A tyrosine near the target's C-terminus stands out in this site, lying against both helices of a 65-residue minibinder. The target is a glycosyltransferase family 4 protein from Bacteroidales, possibly a single domain of it.

Target sequence: AGYLDANKGYRDLLKSFACISNKYEQWKLVFAGKGEIDEGKKLAEVLNIGGKVKFIGWITGEQKNEVFSKASALCLPSYAEGFPMVVLEAWAYGLPVICTPVGGLPDVIRDGENCLVFHPGNIEELSIALERIMADTSLRLNLSKNAIYLSKTRFEPRVICNELKFVYEHILG

Starting binder: MKKLKKIIKKIIRELYKEFEKGYKELEKYYEKYGDNKKKIFLEFADFFGFHIYMIKLFKKLLKNA

Predicted complex (target, then binder):
């Protein structure tokens, strides 16, 4: 069984998942976060996927570790973002990422290499990306391999810290 | 105008002090747990996110000041 996590754009993800869920009965959708949980559950029922979708609320620490360890992919269908640490976290777990090219993401994402990209609000593109992850094991493994590589190199925690230190020192002059 | 930039940089200096403390904690974590990237990201995600966001914000403020 697989899980997908999302923070924003949950309506688009629910609709996209509904388009393909009957073909992929083993896949489930897990939402982590606060907000419109009741509204999300209602939409899932209208779309006839209520049994395949879980809303688990806001999670931290060990709960997050358990969810990421059991997940097969991360989906971030956002319309707007700052710098989404959840993508870096997912990459450290070797999770394939499906995301929108918003906020700080365009600087780090490469469609087909380290993630699958779709445009905000595009239900069809998201359904296609979801199906590619669900159906194509080779793609999942390649995205996972590239994700782990990035987490050990470009986005290694010490590398991130050194970059932040350099920027602070430059600003302070 | 000079006063605003001075105030902004004073705030950034305090943020850098907090960053340095967090970086030292990260190094202690590495000494204890080695190369466990998952645990490091879980423990320091908020630390990274905060400082990345604050740098972005203050660069923008200084550019416009």
């Amino acid at each position: 069984a697989g899980y997908l996590d999302a923070n924003k754009g949950y309506r688009d993800l629910l609709k996209s998942f509904a388009c393909i869920s009957n073909k992929y009965e083993q896949w489930k959708l897990v939402f982590a976060g606060k907000g419109e949980i009741d509204e999300g559950k209602k939409l899932a029922e209208v779309l006839n996927i209520g049994g395949k979708v879980k809303f688990i609320g806001w999670i931290t620490g060990e709960q997050k570790n358990e969810v990421f360890s059991k997940a097969s992919a991360l989906c971030l269908p956002s319309y707007a973002e700052g710098f989404p640490m959840v993508v870096l976290e997912a990459w450290a777990y070797g999770l394939p990422v499906i995301c929108t090219p918003v906020g700080g993401l365009p600087d780090v994402i490469r469609d087909g290499e380290n993630c699958l990209v779709f445009h905000p609000g595009n239900i069809e593109e998201l359904s296609i990306a979801l199906e590619r992850i669900m159906a194509d094991t080779s793609l999942r493994l390649n995205l996972s391999k590239n994700a782990i590589y990035l987490s050990k190199t470009r986005f290694e925690p010490r590398v991130i810290c050194n970059e932040l230190k350099f920027v602070y020192e430059h600003i302070l002059g | 105008m000079k006063k605003l930039k001075k105030i902004i940089k004073k705030i950034i200096r305090e943020l850098y002090k907090e960053f340095e403390k967090g970086y030292k904690e990260l190094e202690k974590y590495y000494e204890k747990y080695g190369d466990n990237k998952k645990k490091i990201f879980l423990e320091f995600a908020d630390f990274f996110g905060f400082h990345i966001y604050m740098i972005k914000l203050f660069k923008k403020l200084l550019k416009n000041a």

Every structure and binding effect described here is computed, not measured. Each mutant is compared with the baseline, the best design so far, beginning with the starting binder.

Binder Lys38, in the second helix, rests against target Tyr93. What does Lys38→Gln do?

Result: Predicted affinity rises, and this mutant becomes the baseline. Gln38 still touches Tyr93, reaches target Ala92 and hydrogen bonds to its backbone, which probably explains the gain. Elsewhere, binder Ile52 loses contact with target Leu164.

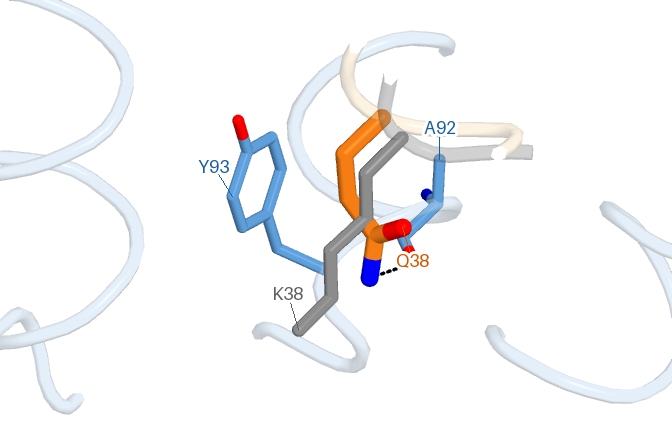
Lys38→Gln, with the old side chain in gray, the new one in orange, and target Ala92 and Tyr93 in blue. Only one of the repeated predictions is pictured each time, with dashes for its possible hydrogen bonds; the description keeps to bonds found in a majority of the models.

Further along that helix, binder Ile52 touches target Phe83. How does Ile52→Gln fare?

Result: The substitution is expected to hurt, so Ile52 stays. Glutamine meets target Leu164 instead of Phe83, and binder Phe41 loses target Met85. A polar amide seems poorly suited to these nonpolar neighbors.

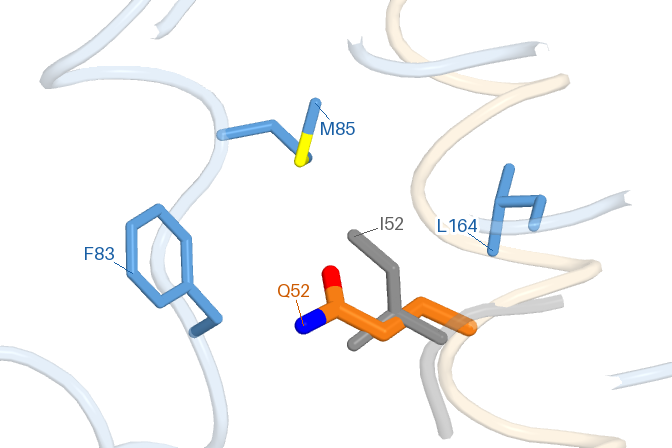
Ile52→Gln with target Phe83, Met85 and Leu164.

Tyr16, in the binder's first helix, contacts target Lys165, Tyr168, Glu169 and Leu172, and hydrogen bonds to Glu169. What follows from Tyr16→Leu?

Result: The change is predicted to be neutral and is not kept. Leucine retains only Tyr168. New contacts from binder Lys9 to target Leu172 and binder Ile52 to target Leu164 may compensate.

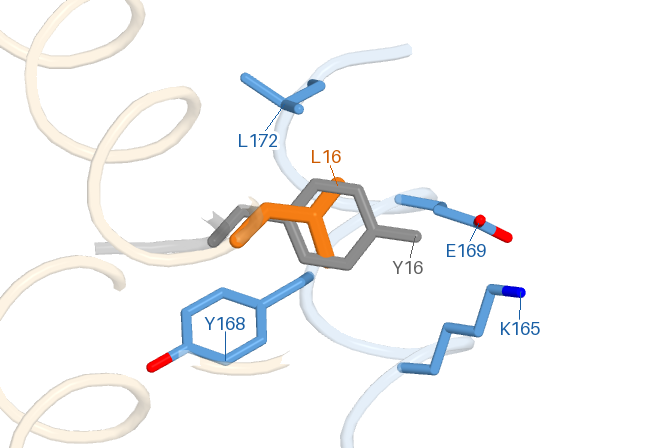
Tyr16→Leu with target Lys165, Tyr168, Glu169 and Leu172.

What if the same tyrosine, with its four partners, gives way to a charged residue in Tyr16→Lys?

Result: Predicted affinity is about the same, and Tyr16 remains. Lysine also touches only target Tyr168, forming no salt bridge with Glu169, while binder Lys9 again reaches target Leu172. Both mutants suggest that the tyrosine's hydrogen bond is dispensable.

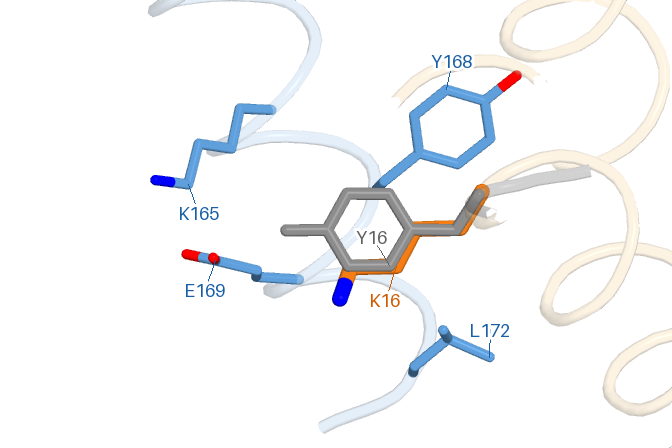
Tyr16→Lys with target Lys165, Tyr168, Glu169 and Leu172.

Early in the second helix, binder Lys37 lies against target Glu156 and Pro157, forming a salt bridge with the glutamate. What is the effect of Lys37→Ile?

Result: This mutant outperforms the baseline in silico and replaces it. Isoleucine keeps Pro157 but gives up the salt bridge. Binder Ile52 regains target Leu164, while binder Leu26 parts from Pro157. Exposed salt bridges often contribute little, and a nonpolar side chain may suit the proline ring better.

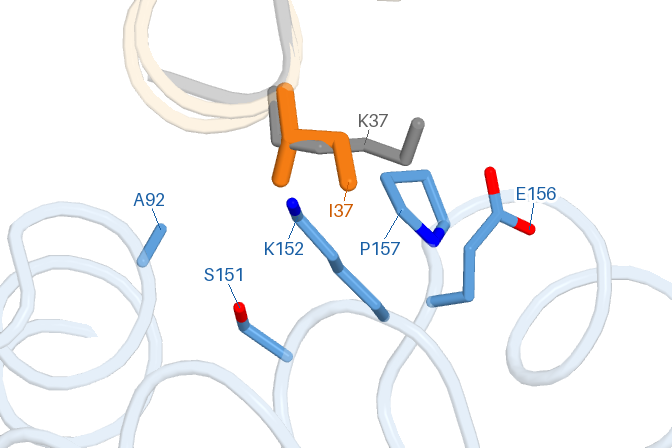
Lys37→Ile with target Ala92, Ser151, Lys152, Glu156 and Pro157.

In the first helix, binder Leu15 touches target Tyr168. In the second, Ala45 grazes target Met85 and Glu89; Phe48 covers target Met85, Pro157, Ile160 and Cys161; and Ile55 meets target Leu164, Val167 and Tyr168. What do Leu15→Val, Ala45→Ser, Phe48→Leu and Ile55→Thr do together?

Result: The combination is predicted to be beneficial, and all four are carried forward. Ser45 hydrogen bonds to Glu89 and Val15 keeps Tyr168, while Leu48 sheds only Cys161 and Thr55 only Leu164. Binder His51 gains target Leu164 and binder Phe58 gains target Tyr168, though binder Glu27 loses its salt bridge to target Arg158. The new hydrogen bond may help, or smaller side chains may let the helix settle closer, but no single substitution can be credited.

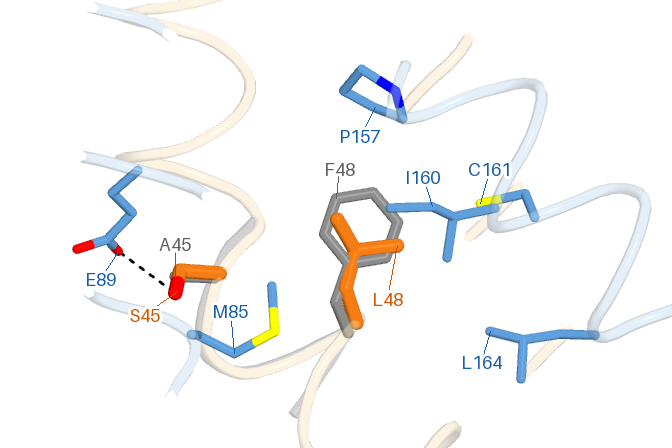
Phe48→Leu and Ala45→Ser with target Met85, Glu89, Pro157, Ile160, Cys161 and Leu164.

Lys3, near the binder's N-terminus, has no lasting contact with the target. Does Lys3→Arg matter?

Result: Predicted affinity holds level, and the baseline stands. Arginine keeps the charge and likewise finds no partner.

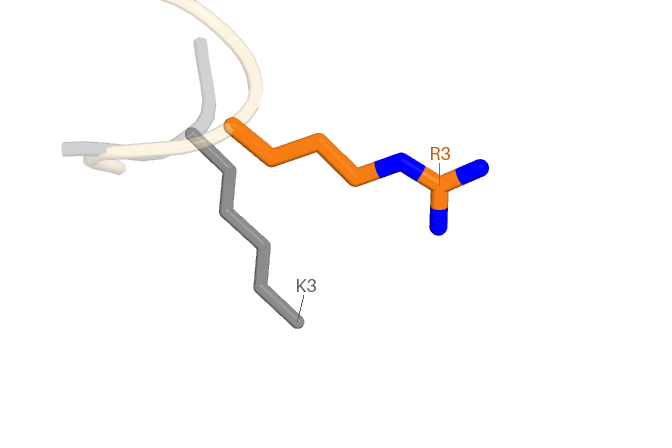
Lys3→Arg, with no target residue near enough to draw.

Binder Lys9, in the first helix, only brushes target Ile171 and Leu172. How does Lys9→Ala compare?

Result: It performs about equally in silico and is not adopted. Alanine still skims Leu172, and binder Ile12 loses target Tyr168. The lysine apparently contributes little at this edge.

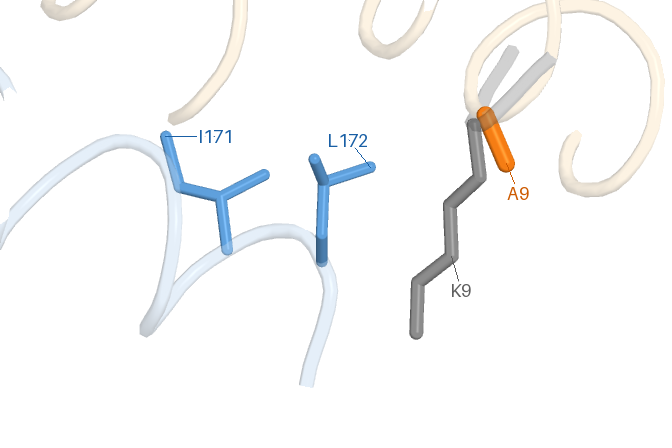
Lys9→Ala with target Ile171 and Leu172.

Midway along the first helix, binder Phe19 sits among target Cys161, Leu164, Lys165 and Tyr168. What happens with Phe19→Arg?

Result: Predicted affinity falls, so Phe19 is retained. Arginine reaches all four residues and hydrogen bonds to the Cys161 backbone, but binder Tyr16 loses target Leu172 and binder Tyr23 loses its hydrogen bond to target Asn162. Putting a charge in this largely nonpolar pocket probably costs more than the new bond returns.

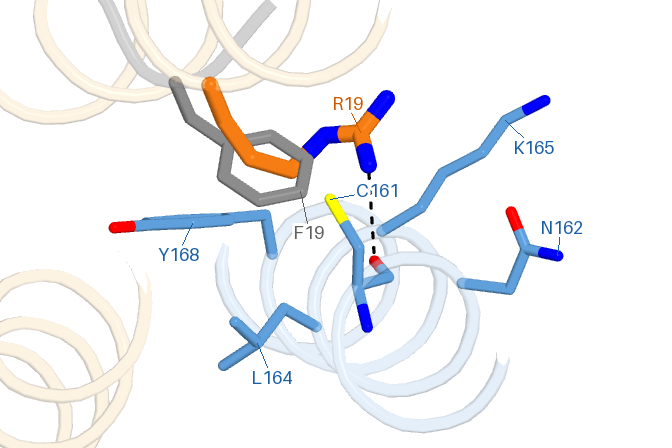
Phe19→Arg with target Cys161, Asn162, Leu164, Lys165 and Tyr168.

Binder Lys2, at the start of the first helix, has no consistent target partner. What comes of Lys2→Ser?

Result: The substitution is predicted to be neutral and is left out. Serine has no partner either. Binder Leu26 gains target Pro157 and Arg158, and the salt bridge from binder Glu27 returns, without evident benefit.

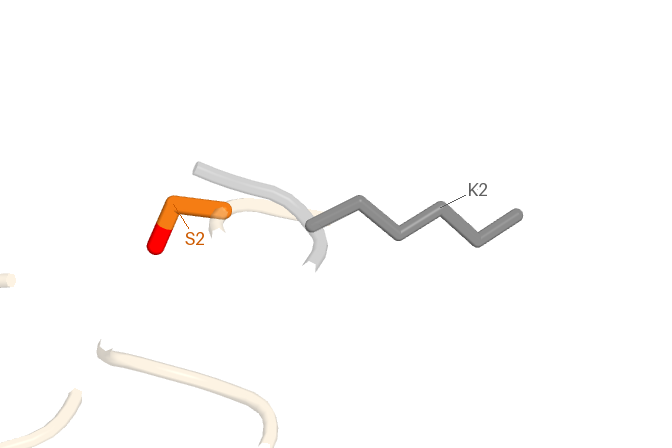
Lys2→Ser, with no target residue in drawing range.

Binder Glu25, in the first helix, also makes no stable target contact. What does the charge reversal Glu25→Lys do?

Result: Predicted affinity is essentially unchanged, and Glu25 stays. Lysine does not engage the target, which likely makes the charge here unimportant.

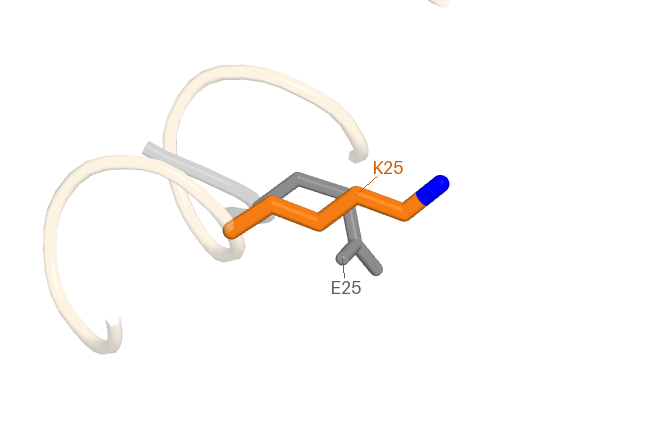
Glu25→Lys, with no target residue close enough to show.

Late in the first helix, binder Tyr30 hydrogen bonds to target Glu156 and leans on Pro157 and Arg158. How does Tyr30→Arg fare?

Result: It is expected to make little difference and is not kept. Arginine contacts only target Arg158, bringing like charges together. New contacts from binder Glu27 to Arg158 and binder Ile37 to target Lys152 may offset the losses.

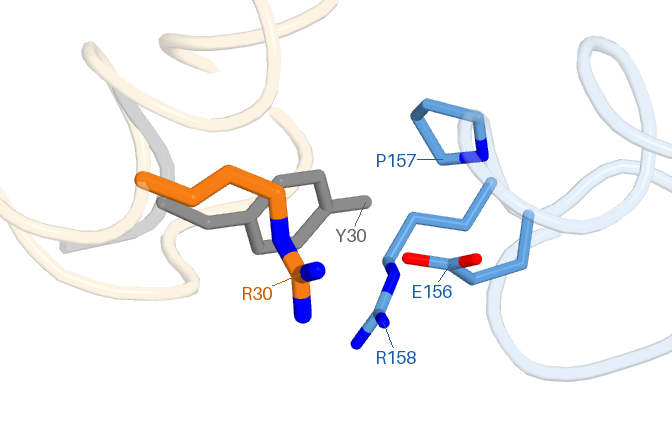
Tyr30→Arg with target Glu156, Pro157 and Arg158.

Binder Met54, in the second helix, makes glancing contact with target Tyr168. What about Met54→Tyr?

Result: The mutant roughly matches the baseline in silico, so Met54 remains. The new ring finds no steady partner, suggesting a peripheral position. A salt bridge appears between binder Lys39 and target Glu62, to no clear effect.

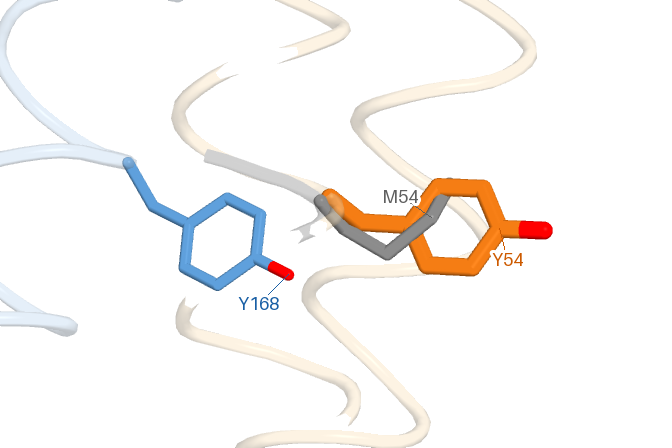
Met54→Tyr with target Tyr168.

Binder Gln38 touches target Ala92 and Tyr93 and hydrogen bonds to the Ala92 backbone. What does Gln38→Tyr do?

Result: Predicted affinity is lower, and Gln38 stays. Tyrosine touches both residues, adds target Phe68 and hydrogen bonds to target Asn65, but lacks the backbone bond. Since lysine lacks it too, that bond plausibly matters more than wider contact.

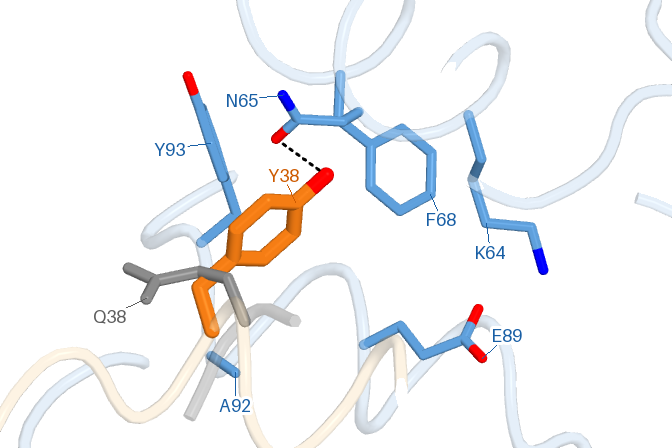
Gln38→Tyr with nearby target residues, including Asn65, Phe68, Ala92 and Tyr93.

The ring of binder Phe19 spans target Cys161, Leu164, Lys165 and Tyr168. What is the effect of Phe19→Val?

Result: Predicted affinity falls steeply, and the baseline stands. Valine reaches only Tyr168. Binder Ile12 loses target Ile171, and binder Tyr16 and Tyr23 suffer the same losses as with arginine. Valine probably leaves the pocket unfilled, whereas arginine at least spans it, so both size and nonpolar character appear to count.

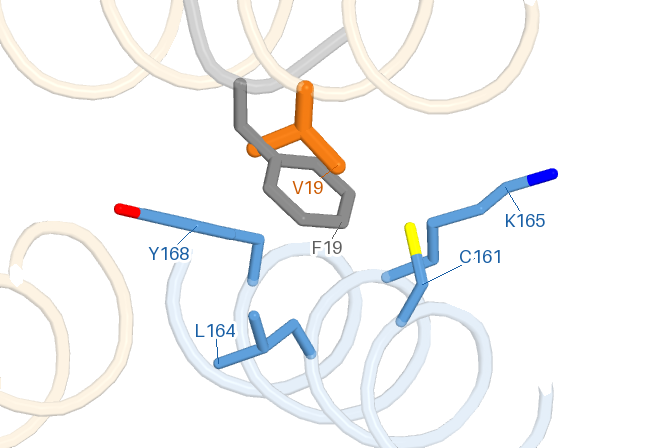
Phe19→Val with target Cys161, Leu164, Lys165 and Tyr168.

Binder Ser45, in the second helix, hydrogen bonds to target Glu89. How does Ser45→Trp compare?

Result: The substitution is predicted to be deleterious, and Ser45 is retained. Tryptophan also bonds to Glu89 and adds target Met85. However, binder Leu42 trades target Asn65 for Gly61, and binder Leu48 and His51 lose target Ile160 and Leu164, respectively. The bulky ring may push the helix out of place.

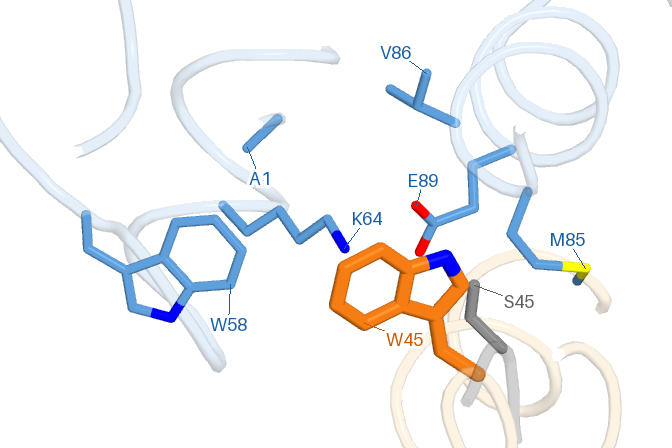
Ser45→Trp with nearby target residues, including Lys64, Met85, Val86 and Glu89.

The best design carries Leu15→Val, Lys37→Ile, Lys38→Gln, Ala45→Ser, Phe48→Leu and Ile55→Thr. Its predicted affinity is far higher than the starting binder's, and its interface is modelled with confidence.

Final binder: MKKLKKIIKKIIREVYKEFEKGYKELEKYYEKYGDNIQKIFLEFSDFLGFHIYMTKLFKKLLKNA

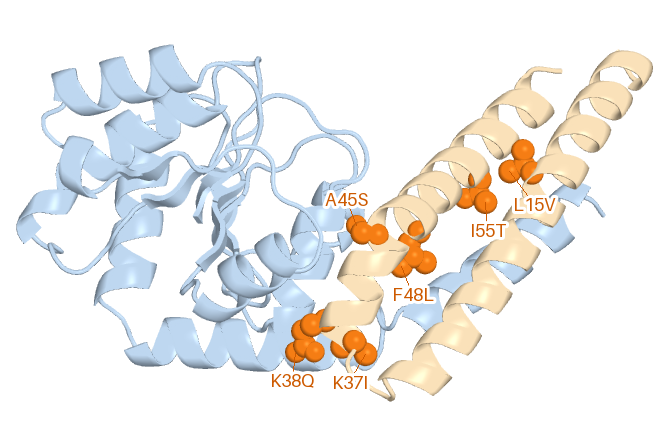
The final complex, with the target in pale blue, the binder in pale orange and the substituted side chains as orange spheres.

The predictions favor a binder that covers the target's nonpolar stretch from Pro157 to Leu172, including Tyr168, and the neighboring patch around Phe83 and Met85. On the binder, this means a large nonpolar ring at 19 and hydrophobic side chains at 52 and 37, the latter lying against target Ala92 and Ser151 in the final model. Binder Ile12, Phe41 and His51 also line the interface, though no mutant tests them.

Among the binder's polar residues, the predictions favor glutamine at 38, bonding to the target backbone. Serine at 45, facing target Glu89, is supported as part of a set with Val15, Leu48 and Thr55. The substitutions tried at binder positions 2, 3, 9, 16, 25, 30 and 54 make little computed difference. The models disfavor a small or charged residue at 19, a polar amide at 52, and bulky aromatic rings at 38 or 45, even when those rings touch more of the target.